Designing a minibinder against a nucleotidyltransferase domain

Target, a nucleotidyltransferase domain-containing protein from Mycobacteriaceae: MTVALLSFGPHEIIADEFADLPGAEQVIIFGSWAARYAGQPGPPPDDIDVLVIGDASRQQVFDAADRAERRLGRPVNPEQTKPARWEDPRDSSLLIEVEQRPFLTAYSRANR

Starting binder, 73 residues: MLEKELEELIERYRDALDDLDFAYYVFKVYKPQRGRLTEKTKKNAKKKFSMILNELKNLRKKIEEKIEKILSQ

Backbone model:
Amino acid sequence: MTVALLSFGPHEIIADEFADLPGAEQVIIFGSWAARYAGQPGPPPDDIDVLVIGDASRQQVFDAADRAERRLGRPVNPEQTKPARWEDPRDSSLLIEVEQRPFLTAYSRANR
Amino acid sequence: MLEKELEELIERYRDALDDLDFAYYVFKVYKPQRGRLTEKTKKNAKKKFSMILNELKNLRKKIEEKIEKILSQ
């Protein structure tokens, strides 16, 4: 069970669909899926929350999310922020929440 | 300094407007598959819009306070 999740998990599909977005520097999975992946107890997640860090076009971000949803059979909910804001969230309630809970990096341009 | 603090508040205001634009784009462009996703998307969007609008309101108040201090010098 655990091996199947790691081998064919949603994070690989997210990385595959978002990796080639021009301007996407990093792609984060957060929310309940990331919490379950990290071992926190809770209900199985119905959807996958994704944060795109970079200035990829809105259209490309949503197109990638749509492609990922079709492959996963589950909704992919994209969010987007600038790299400077990710590094210094200030009072951003979204980014504060993301950083306070489990998340994982599905793709990073620096790790290509 | 008051001027640096004001610049930071203005930048946070721009960030919140960008968040609002992104949230609006969900309803304008994204074509989710079907009713179950639509209800969840609607619930999440209502919560998100409320949070962003509240943040914009709070930032506006802080910006006004800083401007008043600058003008009173």

The site on the target spans helices, strands and loops. Its helices contribute Arg58, Gln59, Val61, Phe62, Asp66, Glu69, Arg70, Arg85, Ser93, Leu94 and Glu97. Its strands supply Asp49 and the stretch from Val76 to Gln80, and its loops add Asp46, Asp47, Lys82, Arg90, Asp91 and Ser92.

All structures and binding effects here are computed predictions rather than laboratory measurements. Each round changes the best design so far and is compared with it. At the outset that is the starting binder, which cannot be placed on the target with confidence.

Round 1. Q: Tyr25→Trp enlarges an aromatic residue in the binder's first helix whose contacts are so far unknown. Is this a substitution I'd regret ordering? A: Probably; predicted binding gets worse. Neither version settles into a reliable position on the target, so there are no contacts to explain the loss. Tyr25 stays.

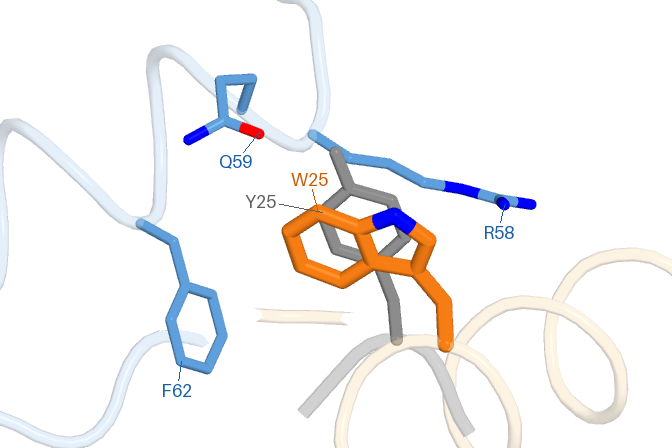
Tyr25→Trp near target Arg58, Gln59 and Phe62, with the old side chain gray, the new one orange and target residues blue. Dashes in these pictures mark polar contacts in a single prediction; the discussion ignores those that don't recur across predictions.

Round 2. Q: Suppose Asp18→Met were introduced into the first helix, replacing an acid with no established partner. What would happen to binding? A: Little change is predicted. Trading the charge for a flexible, nonpolar chain leaves the binder's placement uncertain, and Asp18 remains.

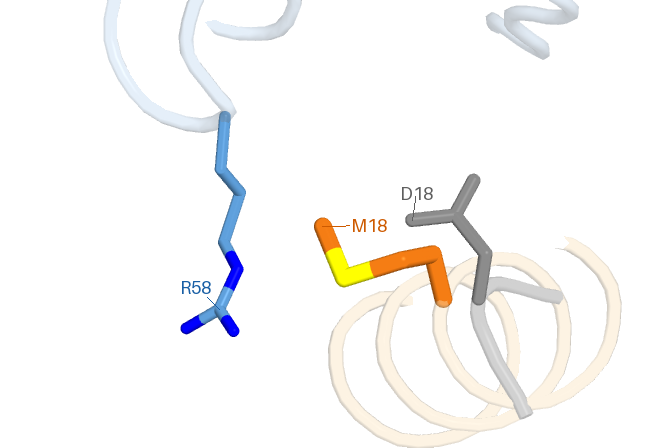
Asp18→Met near target Arg58.

Round 3. Q: Phe22→Ala + Tyr25→His shrinks two first-helix aromatics, neither with known contacts. Is the variant an improvement or a regression? A: Neither; its predicted binding is on par, and the pair is not kept. With no dependable complex for either design, the tie says little about what these rings could do at an interface.

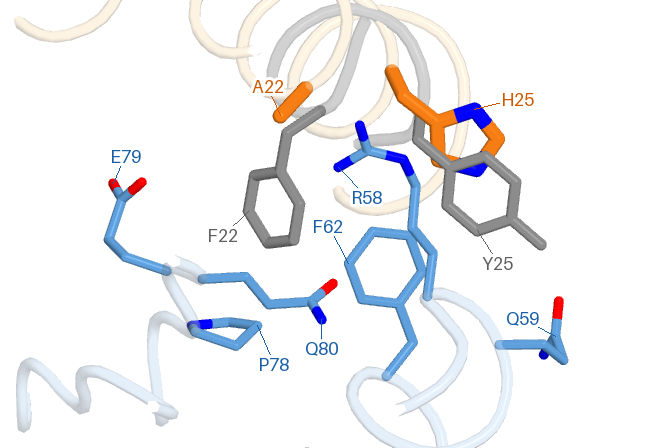
Phe22→Ala + Tyr25→His near target Arg58, Gln59, Phe62, Pro78, Glu79 and Gln80.

Round 4. Q: Ala16→Glu puts an acid at a first-helix position with no defined target neighbors. Would I regret ordering it? A: Not really; predicted binding is about the same. The added charge does not resolve how the binder sits, and the starting sequence stands.

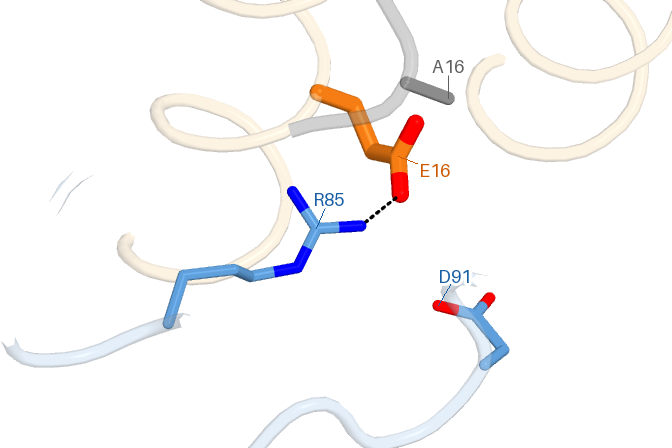
Ala16→Glu near target Arg85 and Asp91.

Round 5. Q: Suppose Asp18→Trp + Tyr30→Asp were made in the first helix, where neither original residue can yet be assigned a partner. How would binding respond? A: It is predicted to weaken, so both are dropped. One position gains a ring and the other loses one, but the arrangement remains too uncertain to blame either.

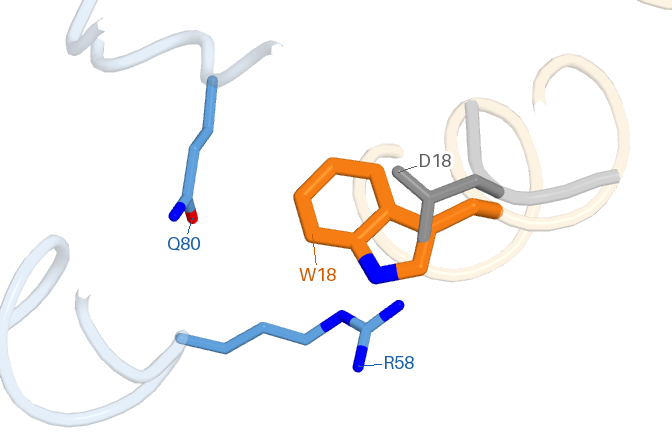
Asp18→Trp near target Arg58 and Gln80.

Round 6. Q: Asn44→Lys replaces a neutral amide in the second helix, its contacts also unknown, with a long, positive side chain. Is it an improvement or a regression? A: A large predicted improvement, and this becomes the best design so far. The binder now docks in a defined way, with Lys44 forming a salt bridge to target Asp47. That residue lies close to target Asp46 and Asp49, and a positive charge facing this acidic patch plausibly helps fix the binder's orientation.

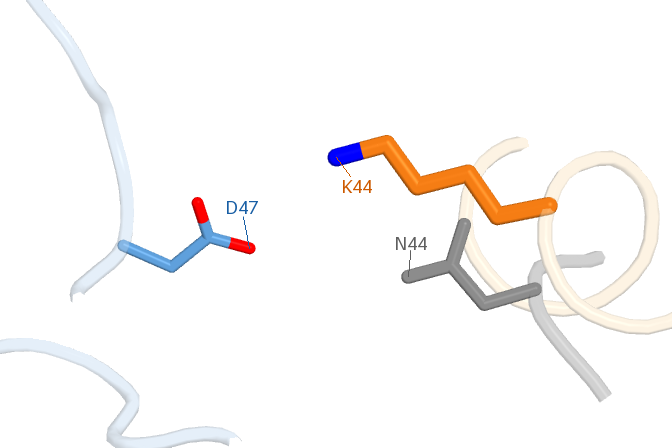
Asn44→Lys with target Asp47.

Round 7. Q: Val26→Arg changes a first-helix residue that rests against target Phe62. Is it something I'd regret ordering? A: Probably; computed binding gets worse, and Val26 stays. Arginine still touches Phe62 and adds a hydrogen bond to target Asn77. However, binder Lys31 loses its own bond to Asn77, and binder Tyr30 leaves target Pro78. The long, charged chain seems to disturb neighbors that a compact valine accommodates.

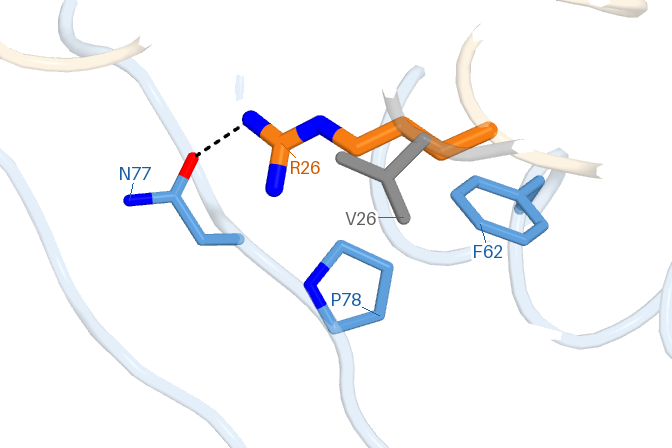
Val26→Arg with target Phe62, Asn77 and Pro78.

Round 8. Q: Suppose Asp15→Gly + Asp19→Lys were introduced into the first helix. Asp15 forms salt bridges with target Lys82 and Arg85, and Asp19 forms one with Arg85. What would happen to binding? A: It is predicted to weaken greatly, and the pair is rejected. The binder no longer has a reliable placement. Removing two acids and adding a lysine opposite a basic patch probably turns attraction into repulsion, while glycine may also loosen the helix. The two substitutions' shares cannot be separated.

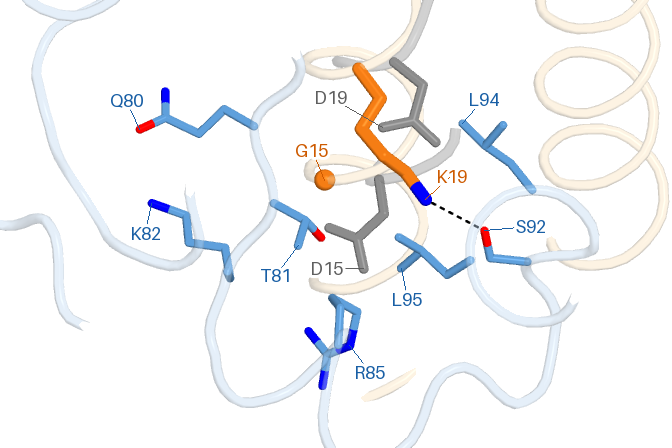
Asp15→Gly + Asp19→Lys near target Gln80, Lys82, Arg85, Ser92 and Leu94.

Round 9. Q: Arg14→Glu reverses the charge of a first-helix residue that makes no lasting contact with the target. Is that an improvement or a regression? A: Neither; predicted binding is on par, and Arg14 is retained. Glutamate also stays clear of the target, which probably explains why the sign of this charge matters so little.

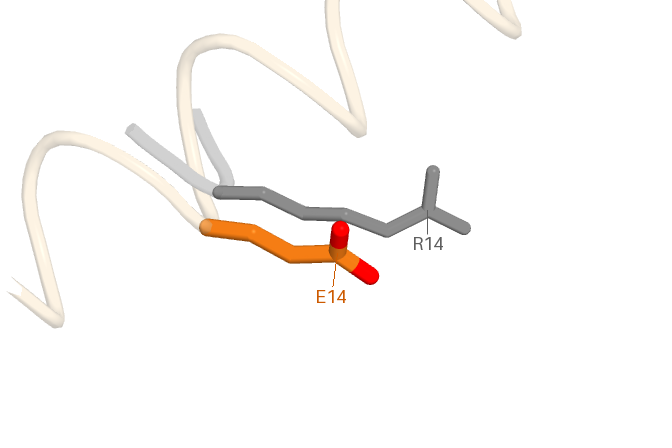
Arg14→Glu, with no target residue close enough to be drawn.

Round 10. Q: Tyr30→Ala + Lys31→Tyr alters adjacent first-helix residues. Tyr30 lies against target Phe62, Ala65 and Pro78 and hydrogen-bonds to the backbone of target Val76, while Lys31 hydrogen-bonds to target Asn77. Would I regret ordering the pair? A: Probably; predicted binding gets worse, so it is set aside. Ala30 reaches only Phe62, and Tyr31 merely grazes Asn77. The relocated ring apparently replaces neither the packing nor the hydrogen bonds, although either substitution could account for the loss.

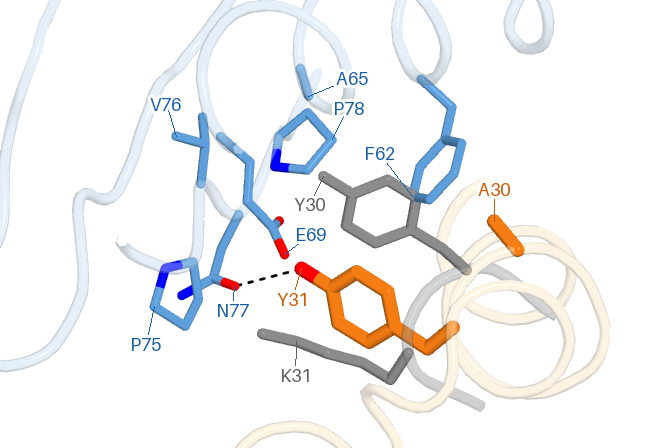
Tyr30→Ala + Lys31→Tyr with target Phe62, Ala65, Val76, Asn77 and Pro78.

Round 11. Q: Suppose Phe22→Ile were made in the first helix, where the ring nestles against target Phe62, Pro78, Glu79 and Gln80. What would happen to binding? A: It is expected to weaken, and Phe22 stays. Isoleucine gives up those contacts and touches only target Arg58. Both side chains are hydrophobic, so shape is the likely issue: once the binder is docked, a flat ring spans the space from the target's helix to its strand better than a short, branched chain.

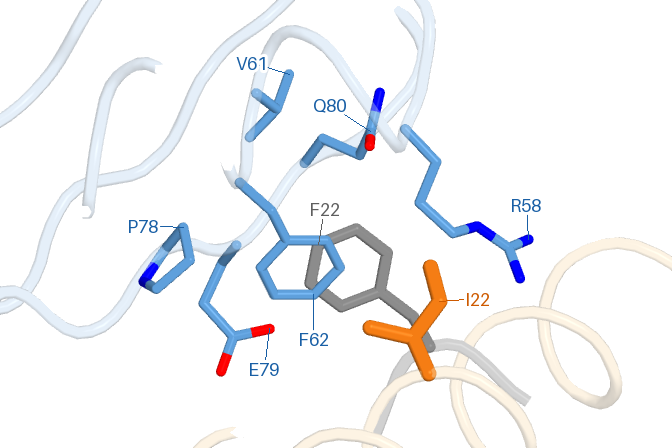
Phe22→Ile with target Arg58, Val61, Phe62, Pro78, Glu79 and Gln80.

Round 12. Q: Phe22→Val + Tyr25→Lys replaces that same ring along with Tyr25, which leans on target Phe62. Is the variant an improvement or a regression? A: A large predicted regression, and it is discarded. The complex can no longer be modelled with confidence. Losing both rings probably strips much of the packing around Phe62. Round 3 also changed both positions, with little effect, but that design had no defined interface to lose.

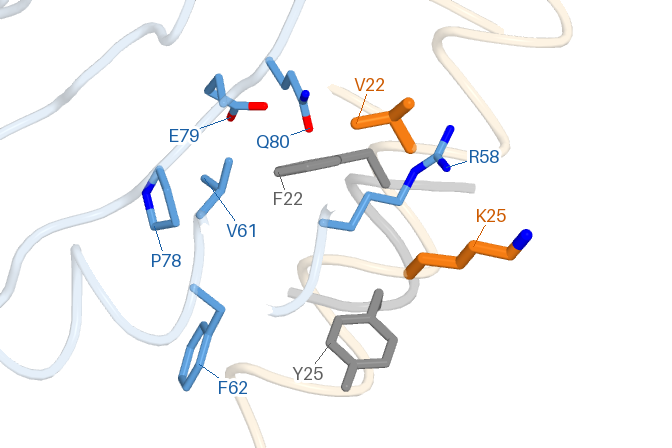
Phe22→Val + Tyr25→Lys near target Arg58, Val61, Phe62, Pro78, Glu79 and Gln80.

Round 13. Q: Glu55→Phe changes a second-helix acid that touches target Ser92, hydrogen-bonds to target Ser93 and its backbone, and sits near the like-charged target Asp91. Is this one I'd regret ordering? A: Probably; modelled binding gets worse, and it is not adopted. The ring settles against Asp91, the bonds to Ser93 disappear and the binder shifts. Relieving the repulsion apparently does not pay for losing a hydrogen-bond acceptor here.

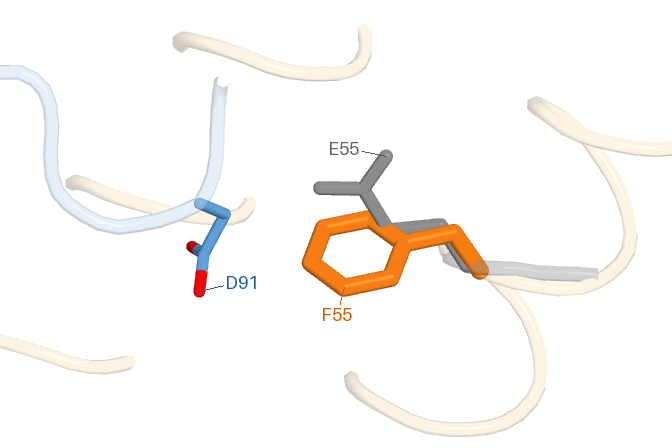
Glu55→Phe with target Asp91, the old binder overlaid on the new arrangement.

Round 14. Q: Suppose Glu11→Met were introduced into the first helix, where the glutamate just brushes target Lys82. What would happen to binding? A: It is predicted to weaken greatly, so Glu11 stays. Methionine finds no consistent partner on the target. Lost attraction to the basic patch may contribute, but so faint a contact does not explain so large a drop.

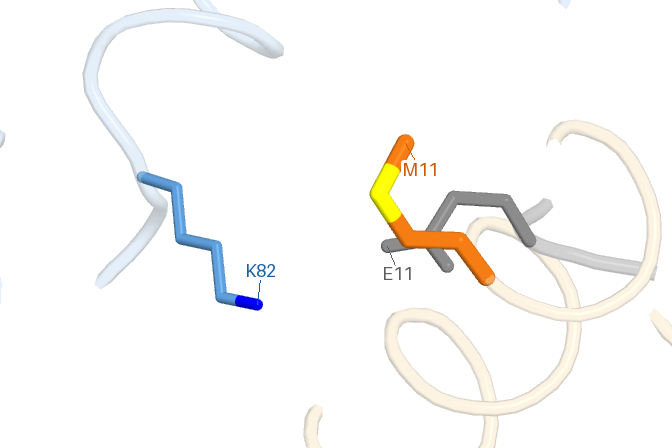
Glu11→Met near target Lys82.

Round 15. Q: Glu55→Asp shortens the second-helix acid that bonds to target Ser93 and lies close to target Asp91. Is it an improvement or a regression? A: A large predicted improvement, and it joins Lys44 in the best design so far. Asp55 keeps the hydrogen bonds to Ser93 and fits against target Ser92 and Ser93 without crowding the charge of Asp91. Binder Leu59 now reaches Asp91, though binder Asp15 loses its salt bridge to target Arg85. Unlike phenylalanine, aspartate seems to ease the repulsion while preserving the polar anchor.

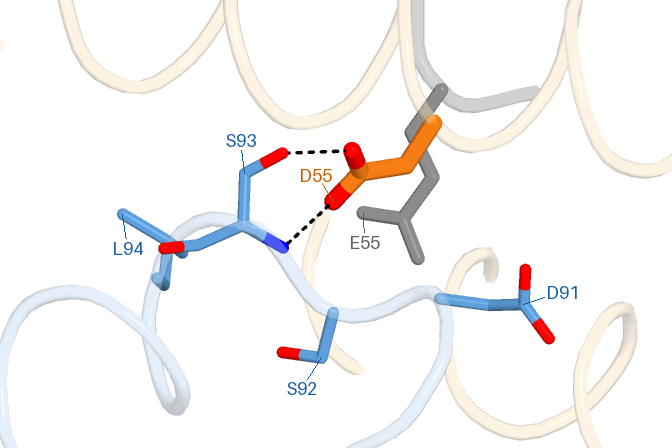
Glu55→Asp with target Asp91, Ser92, Ser93 and Leu94.

Round 16. Q: Ala23→Asn + Lys62→Glu changes one residue in each helix. Ala23 has no regular target contact, while binder Lys62 forms a salt bridge with target Asp91. Would I regret ordering them? A: Probably; predicted binding gets worse, and neither is kept. Asn23 gains a hydrogen bond to target Glu79, but Glu62 now faces Asp91 with the same charge, and binder Asp19 ends up near Glu79. These repulsions plausibly outweigh the new bond, though neither substitution is tested alone.

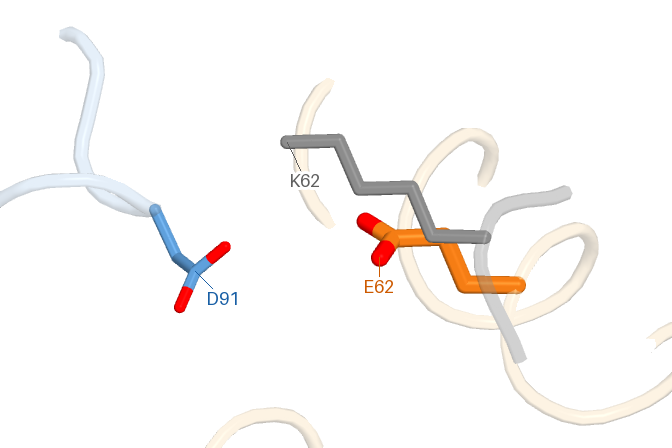
Lys62→Glu with target Asp91.

Round 17. Q: Suppose Asp15→Ala + Tyr25→Phe were made in the first helix. Asp15 pairs with target Lys82 and touches target Arg85, and Tyr25 rests on target Phe62. What would happen to binding? A: It is expected to weaken greatly, so both are dropped. Phe25 holds on to Phe62 and adds target Arg58, and Ala15 still touches Arg85. Lys82, however, loses its salt bridges with both Asp15 and binder Glu11. That loss is the likelier cause, in keeping with round 8, but the missing tyrosine hydroxyl cannot be ruled out.

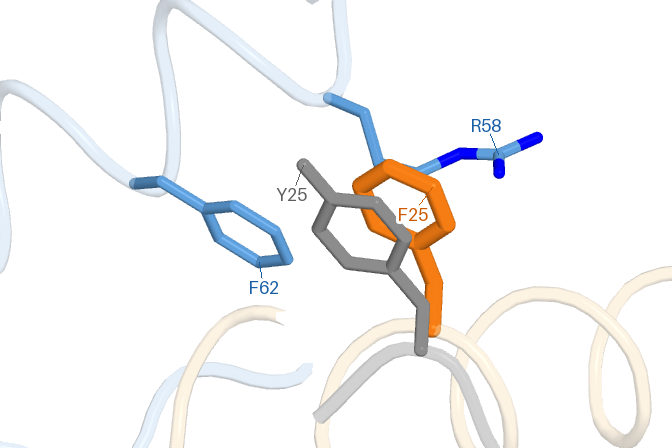
Tyr25→Phe with target Arg58 and Phe62.

Round 18. Q: Pro32→Lys + Lys48→Arg replaces a first-helix proline with no persistent target contact and a second-helix lysine paired with target Glu79. Is the variant an improvement or a regression? A: A predicted improvement, and both are carried forward. Arg48 keeps the salt bridge and also lies against Glu79 and target Leu94, while Lys32 stays off the target. Binder Phe22 trades contact with target Phe62 for Val61 and Gln80, and a few polar contacts elsewhere are lost. Arginine's broader tip may fit better, or removing proline may relax the helix; the credit cannot be divided.

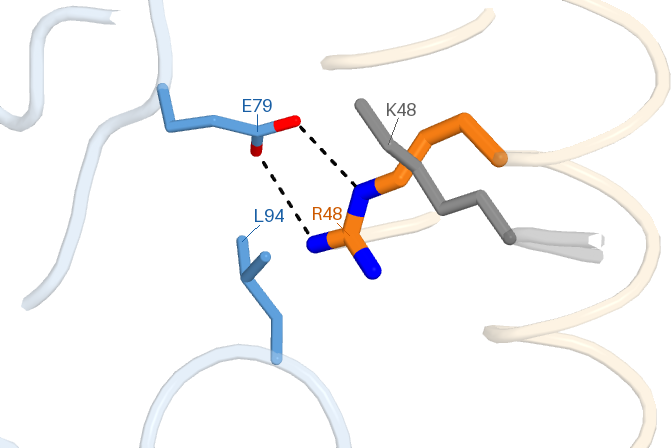
Lys48→Arg with target Glu79 and Leu94.

The best design overall carries Pro32→Lys + Asn44→Lys + Lys48→Arg + Glu55→Asp. It has a confidently modelled interface and is predicted to bind far better than the starting binder.

Final binder: MLEKELEELIERYRDALDDLDFAYYVFKVYKKQRGRLTEKTKKKAKKRFSMILNDLKNLRKKIEEKIEKILSQ

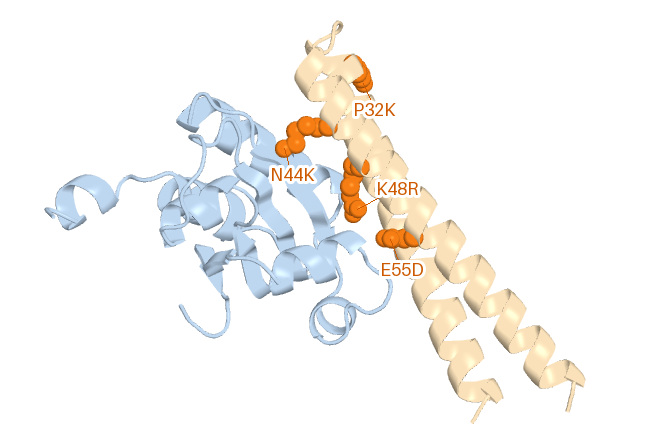
The whole final complex, with the target pale blue, the binder pale orange and the side chains that differ from the start shown as orange spheres.

What does this target want from a binder? The predictions favor a hydrophobic core flanked by matched charges. In the first helix, binder Phe22 reaches target Val61 and the strand from Pro78 to Gln80, while binder Tyr25, Val26, Val29 and Tyr30 surround target Phe62. The results support a ring at position 22 and a compact, nonpolar residue at 26. They also suggest keeping the tyrosines at 25 and 30, though that evidence comes mostly from paired substitutions. Binder positions 11, 15 and 19 are best kept acidic, facing target Lys82 and Arg85.

In the second helix, the clearest predicted gains come from lysine at 44, which ends up bridging target Asp47 and Asp49, and from aspartate at 55, which hydrogen-bonds to target Ser93. With less certainty, the predictions favor arginine at binder position 48, against target Glu79 and Leu94, and a positive charge at binder position 62, opposite target Asp91.

The same predictions argue against stripping aromatic rings from the core, putting a long, charged chain at binder position 26 or a bulky ring at 55, removing the acids that face the target's basic patch, and bringing a negative charge too close to target Asp91.